# Fitting a helical minibinder to peptide-methionine (R)-S-oxide reductase

How do you hold on to a surface made mostly of loops, where nonpolar side chains sit among charges and backbone polar groups? That was the problem this site on peptide-methionine (R)-S-oxide reductase posed for a 74-residue minibinder.

The target sequence: MDKEELKNKLSNEEYKVTQEGGTEAPYSGAYWDHHEGGKYMCKVCGSPLFESNVKLNSKEGPLGLRGWPAFEDAIPGSVNFQEDNSMGMQRTEVTCAKCGSHLGHIFPDDTNTGKHYCINSCSLDFSSEEKKDE

The starting binder: MKNLERFLRLLKARFQMAAMIFQMLIEERKEAKKNKGKPGTPTDKDFAKRYADQLIEFIKDLIMTYERYLERNQ

This is the structural model for those sequences.
Amino acid sequence: MDKEELKNKLSNEEYKVTQEGGTEAPYSGAYWDHHEGGKYMCKVCGSPLFESNVKLNSKEGPLGLRGWPAFEDAIPGSVNFQEDNSMGMQRTEVTCAKCGSHLGHIFPDDTNTGKHYCINSCSLDFSSEEKKDE
Amino acid sequence: MKNLERFLRLLKARFQMAAMIFQMLIEERKEAKKNKGKPGTPTDKDFAKRYADQLIEFIKDLIMTYERYLERNQ
Repeated sequence: MDKEELKNKLSNEEYKVTQEGGTEAPYSGAYWDHHEGGKYMCKVCGSPLFESNVKLNSKEGPLGLRGWPAFEDAIPGSVNFQEDNSMGMQRTEVTCAKCGSHLGHIFPDDTNTGKHYCINSCSLDFSSEEKKDE
Repeated sequence: MKNLERFLRLLKARFQMAAMIFQMLIEERKEAKKNKGKPGTPTDKDFAKRYADQLIEFIKDLIMTYERYLERNQ
């Protein structure tokens, strides 16, 4: 999908986050306190990225990670990782493996997997388990 | 020891995040000084409270990290 098609599909904020590596404001997105069963899909390409059963309670996360959708694991093969040296700190960026869109960052945490994906709601669409009208 | 290595890795992550957050507050205060008097511009008193709140949360994170480590070693 070229730049013009993306600008037509995505809101300005969605474009800035998914294509330009921005971060939505904490507590501003649709999914930071979302607890329904289903899968979180890439906003841009529709690829399944995260399952609801590995979603963390973002309000109970460590300092700096609260207020965004949080997951302790990703669907195998769904994401790629790149070094990100912005903000005066080395972080690991998480991108959609299919389309390359920015999702967020991954951090060490005291979860069952040892991982904490801190993801933008703007990068996600939710697909409910077996009932899309709920 | 896997538990000790996990604990030390988590401590490092907590300190790195705190350092980033305090650096961001320092830069925000510098920017606020350029805009002193404009509506919505935080004062030094506002920043002092924000620094203290973040420090308290950082200490809570360290305590929680240590408590989880102790639980794993029992």

Every structure and every change in binding here was computed, not measured. Each mutant was made from the best design so far, which we'll call the template.

## Q54->N and M64->K

Computed binding went up with Q54->N and M64->K, both in binder helix 2. N54 only grazed target L63, as the glutamine had, while K64 brushed target E60 where methionine had made no lasting contact. Binder D61 stopped packing against target L63. These contacts hardly explained the gain, but the mutant became the template.

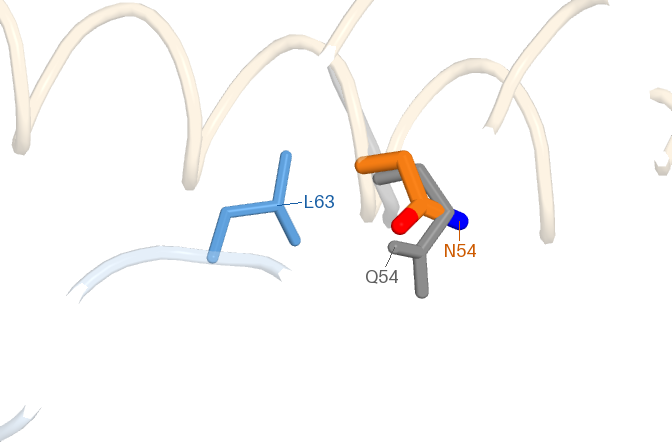
Q54->N beside target L63, with the old side chain gray, the new one orange and the target blue. Dashes in these pictures mark polar contacts in a single prediction; a bond that most other predictions lack is treated as absent in the text.

## R9->Q and M17->Y

In helix 1, R9->Q with M17->Y sent computed binding far down. Q9 rested on target P108, which arginine had only skimmed. Y17 kept methionine's contacts with target L65 and F107, traded G64 for P62, and hydrogen-bonded to the P108 backbone. Notice that nothing in these plausible contacts accounted for the loss.

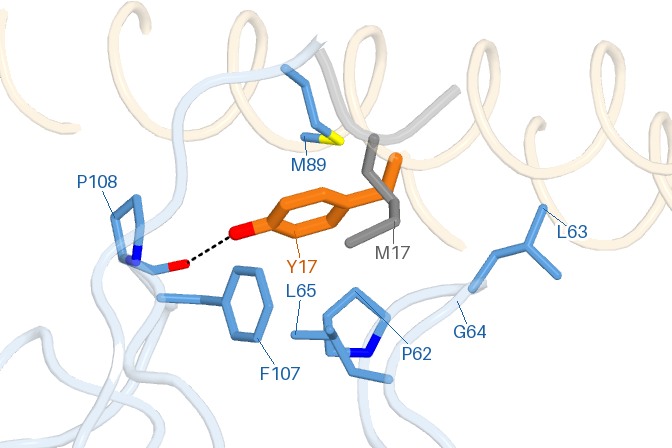
M17->Y among target P62, G64, L65, F107 and P108.

## I21->A

The helix 1 substitution I21->A raised computed binding and was carried forward. Alanine still packed on target L63, but its neighbors shifted. Binder Q16 gained a hydrogen bond to the target's Q90 backbone, binder M20 reached target F107, and binder M17 moved from target G64 to P62. The smaller side chain may have let the helix settle better, although binder L10 lost target D110.

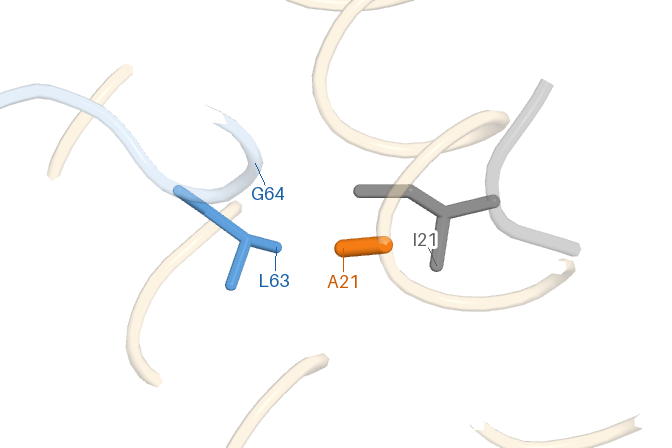
I21->A beside target L63 and G64.

## K12->R

Computed binding held about level with K12->R, so the template stayed. Lysine had only brushed target Q90, and arginine found no steady partner, suggesting that this helix 1 position contributed little.

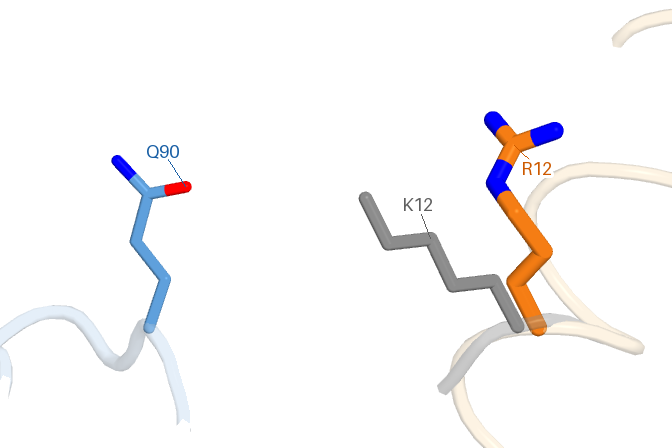
K12->R with target Q90.

## A13->M

With A13->M in helix 1, computed binding went down sharply. Alanine had sat against target P108, and methionine reached P62 and F107 as well. But binder Q16 lost its hydrogen bond, while binder M20 and M24 came off target F107 and W68, respectively. The added bulk probably displaced the helix.

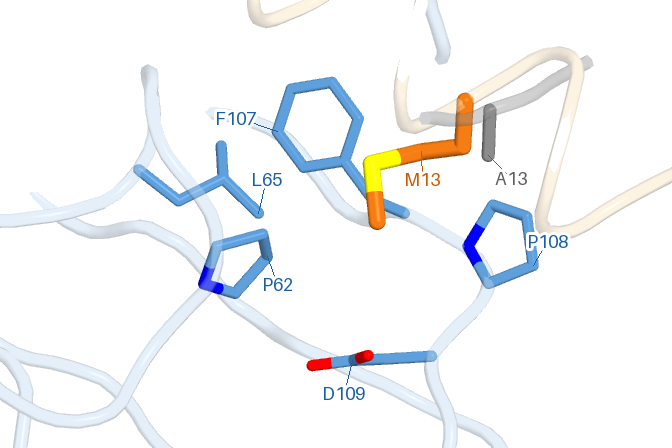
A13->M among target P62, F107 and P108.

## R14->E and M17->F

Computed binding fell steeply for R14->E with M17->F, both in helix 1. R14 had packed on target P62 and formed a salt bridge with D109. Glutamate kept neither, perhaps repelled by that aspartate. F17 touched the same target residues as methionine: P62, L65 and F107. The charge reversal was the more obvious suspect, though neither substitution was tested alone.

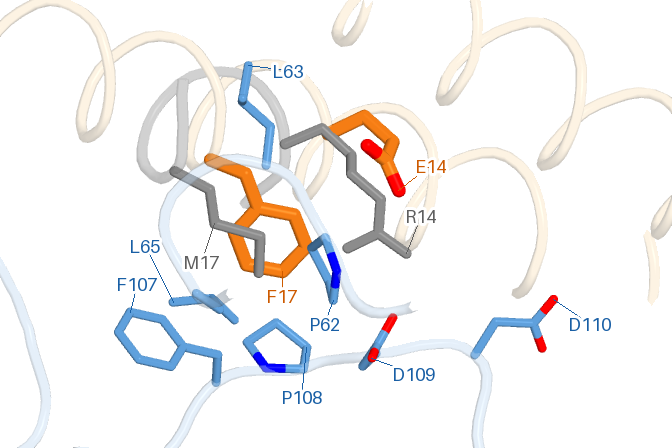
R14->E and M17->F with target P62, L65, F107 and D109.

## L10->N and Q16->N

The helix 1 pair L10->N and Q16->N lowered computed binding. Leucine had covered target P108 and D109, whereas N10 packed against and hydrogen-bonded to D110. The shorter N16 lost the bond to the target's Q90 backbone and merely grazed M89. Either loss could have outweighed the new polar contact.

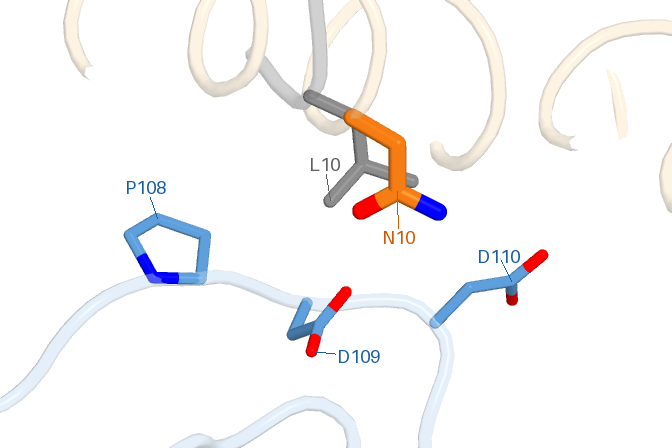
L10->N beside target P108, D109 and D110.

## Q16->D and D61->W

Computed binding went far down with Q16->D and D61->W. From helix 2, D61 had packed on target P62, hydrogen-bonded to the L63 backbone and paired with R66. Tryptophan exchanged all that for a glancing touch on target D110. D16 lost its hold on target Q90, and binder R6 lost its salt bridge to target D110, so the damage spanned both helices.

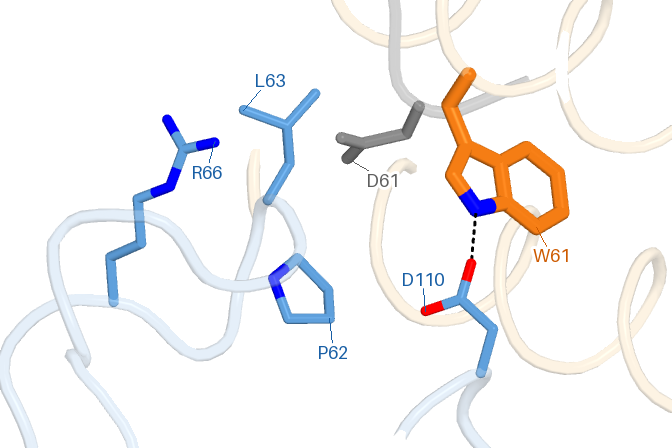
D61->W with target P62, L63, R66 and D110.

## D61->H

On its own, D61->H brought computed binding down. Histidine kept the packing on target P62, but neither the L63 backbone hydrogen bond nor the R66 salt bridge. We can infer that the carboxylate's polar contacts mattered here.

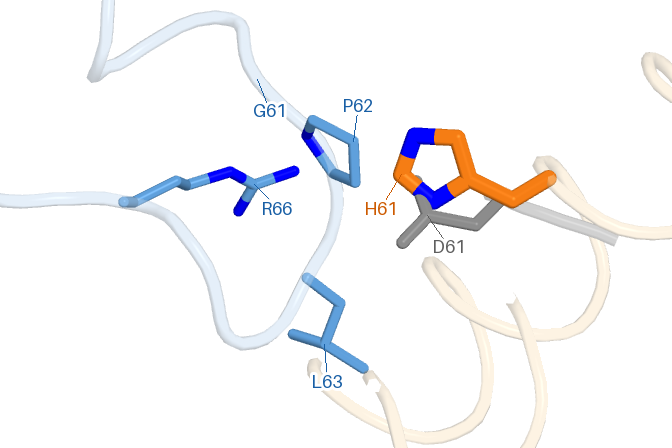
D61->H beside target P62, L63 and R66.

## Q16->L and M17->Y

The mutant carrying Q16->L and M17->Y showed lower computed binding. L16 gave up the hydrogen bond to target Q90 and leaned on M89. Y17 retained methionine's partners and again bonded to the target's P108 backbone, yet binder R9, L10 and A13 all lost their packing on that proline. Accommodating the ring may have cost its neighbors their fit.

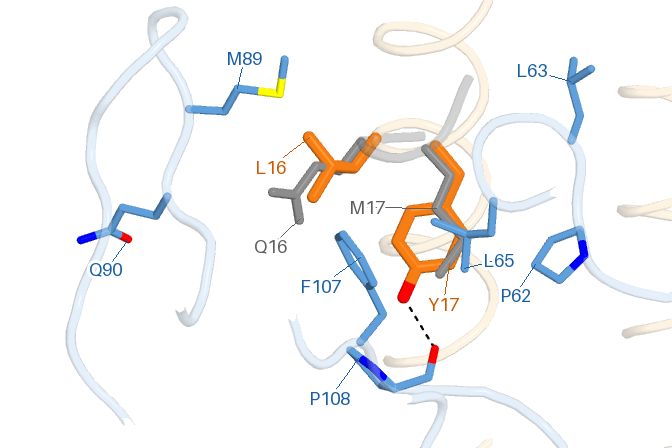
Q16->L and M17->Y among target P62, M89, Q90, F107 and P108.

## Q16->A

Computed binding went down with Q16->A. Alanine could not replace glutamine's hydrogen bond to the target's Q90 backbone and only skimmed M89. With no other contact changes, this suggested that position 16 needed enough reach to engage the target.

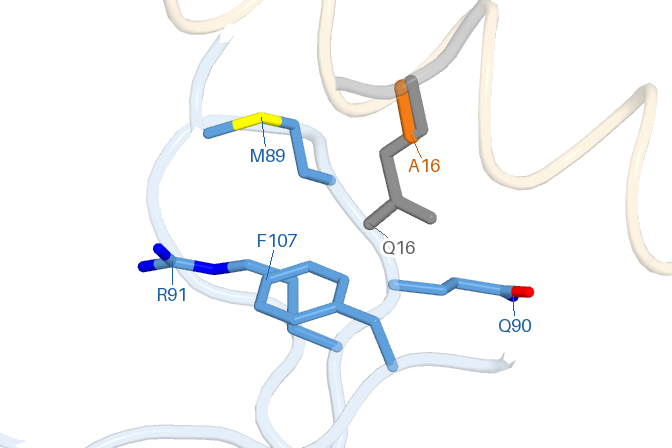
Q16->A with target M89, Q90 and F107.

## M17->R

M17->R drove computed binding far down. Methionine had nestled among target P62, L65 and F107, but the mutant could not be placed reliably on the target, leaving no new contacts to interpret. Burying a charge in that nonpolar patch was a likely cost.

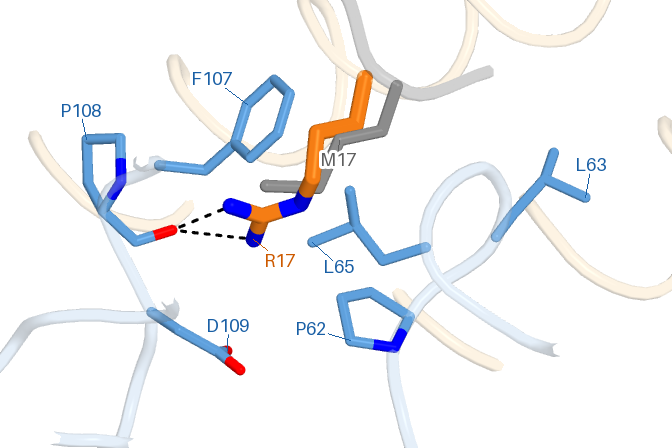
M17->R with target P62, L65 and F107.

## A13->W

A large drop in computed binding followed A13->W. Tryptophan added target F107 to alanine's contact with P108, but binder R9 left that proline and binder Q16 lost its hydrogen bond. As with methionine, a larger side chain here seemed to crowd the interface.

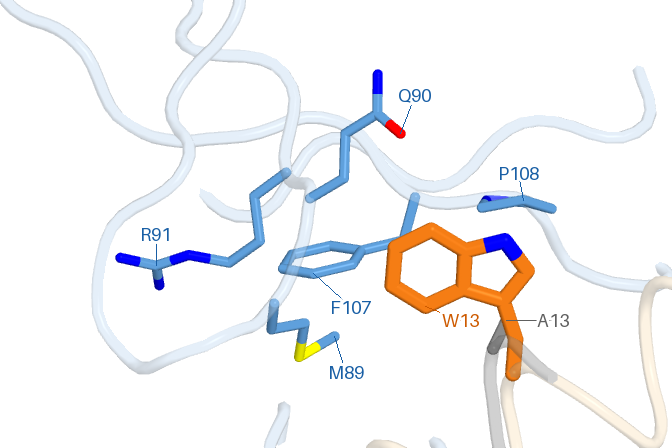
A13->W with target Q90, F107 and P108.

## Q16->M and T65->L

Together, Q16->M and T65->L moved computed binding up, and both entered the template. M16 replaced the hydrogen bond to target Q90 with packing on F107. In helix 2, binder L65 settled against target D110, which threonine had only brushed, and binder L10 regained that same partner. The hydrogen bond was evidently replaceable, though we cannot divide the credit between these substitutions.

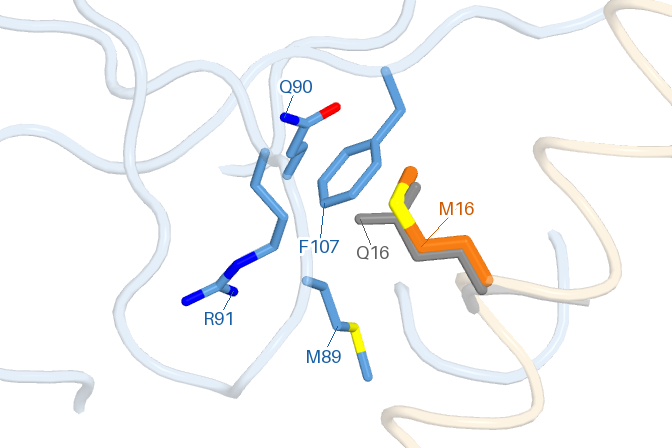
Q16->M among target M89, Q90 and F107.

## R9->I and E57->W

Computed binding rose with R9->I and E57->W, and both were kept. Isoleucine rested on target P108, as arginine had. In helix 2, E57 had formed a salt bridge with target R66; tryptophan instead lay across target E60, L63 and R66 and hydrogen-bonded to the G61 backbone. Binder D61 also lost its bridge to target R66, while binder M24 reached target P26. Broader packing may have repaid the lost charge pairs, although neither substitution was isolated.

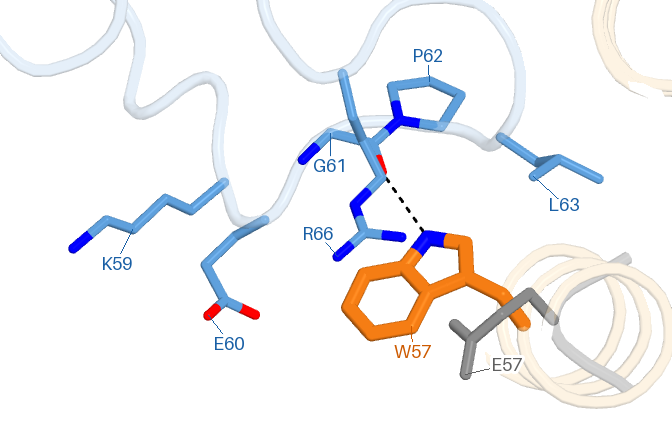
E57->W beside target E60, G61, L63 and R66.

## R14->N and M16->L

R14->N with M16->L took computed binding down. Asparagine lost arginine's salt bridge to target D109 and barely reached P62, which binder D61 also released. L16 kept methionine's contact with target F107 and added M89. That pointed toward the missing arginine, without ruling out the leucine.

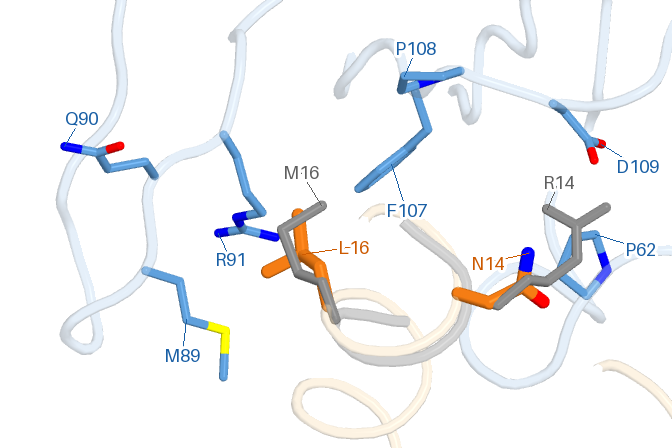
R14->N and M16->L with target P62, M89, F107 and D109.

## The design with R9->I, Q16->M, I21->A, Q54->N, E57->W, M64->K and T65->L

The best design overall carried these substitutions. Its interface was predicted with confidence, and its computed binding stood far above that of the start.

Its sequence: MKNLERFLILLKARFMMAAMAFQMLIEERKEAKKNKGKPGTPTDKDFAKRYADNLIWFIKDLIKLYERYLERNQ

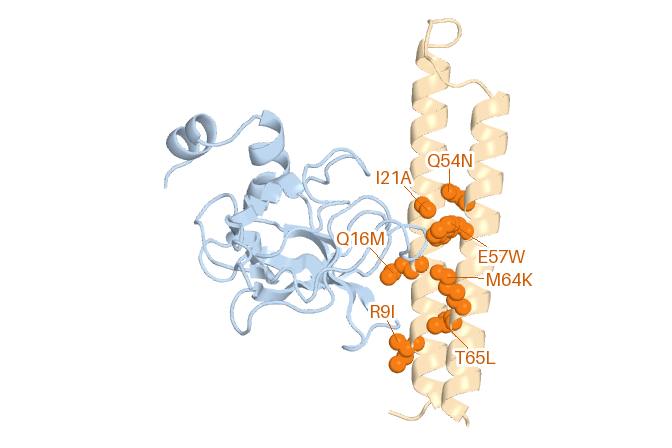
The whole final complex, with the target pale blue, the binder pale orange and side chains that differ from the start as orange spheres.

So what did this target want? Along binder helix 1, the predictions favored a nonpolar face: I9, L10 and A13 against target P108, and M16, M17 and M20 around target F107. Small side chains suited positions 13 and 21, while position 16 did best with a long, flexible one.

Around that face, the favored design placed binder R14 against target D109, and binder R6, R68 and R72 against target D110, though those last three were never varied. On helix 2, binder W57 and D61 combined packing with hydrogen bonds to the backbone of the target's G61 to L63 loop, and binder L65 rested on target D110.

The predictions argued against bulk at binder position 13, arginine at 17, trimming 16 to alanine and replacing D61. Aromatic rings at 17 and the loss of L10 or R14 also fared poorly, although each was seen only alongside another substitution.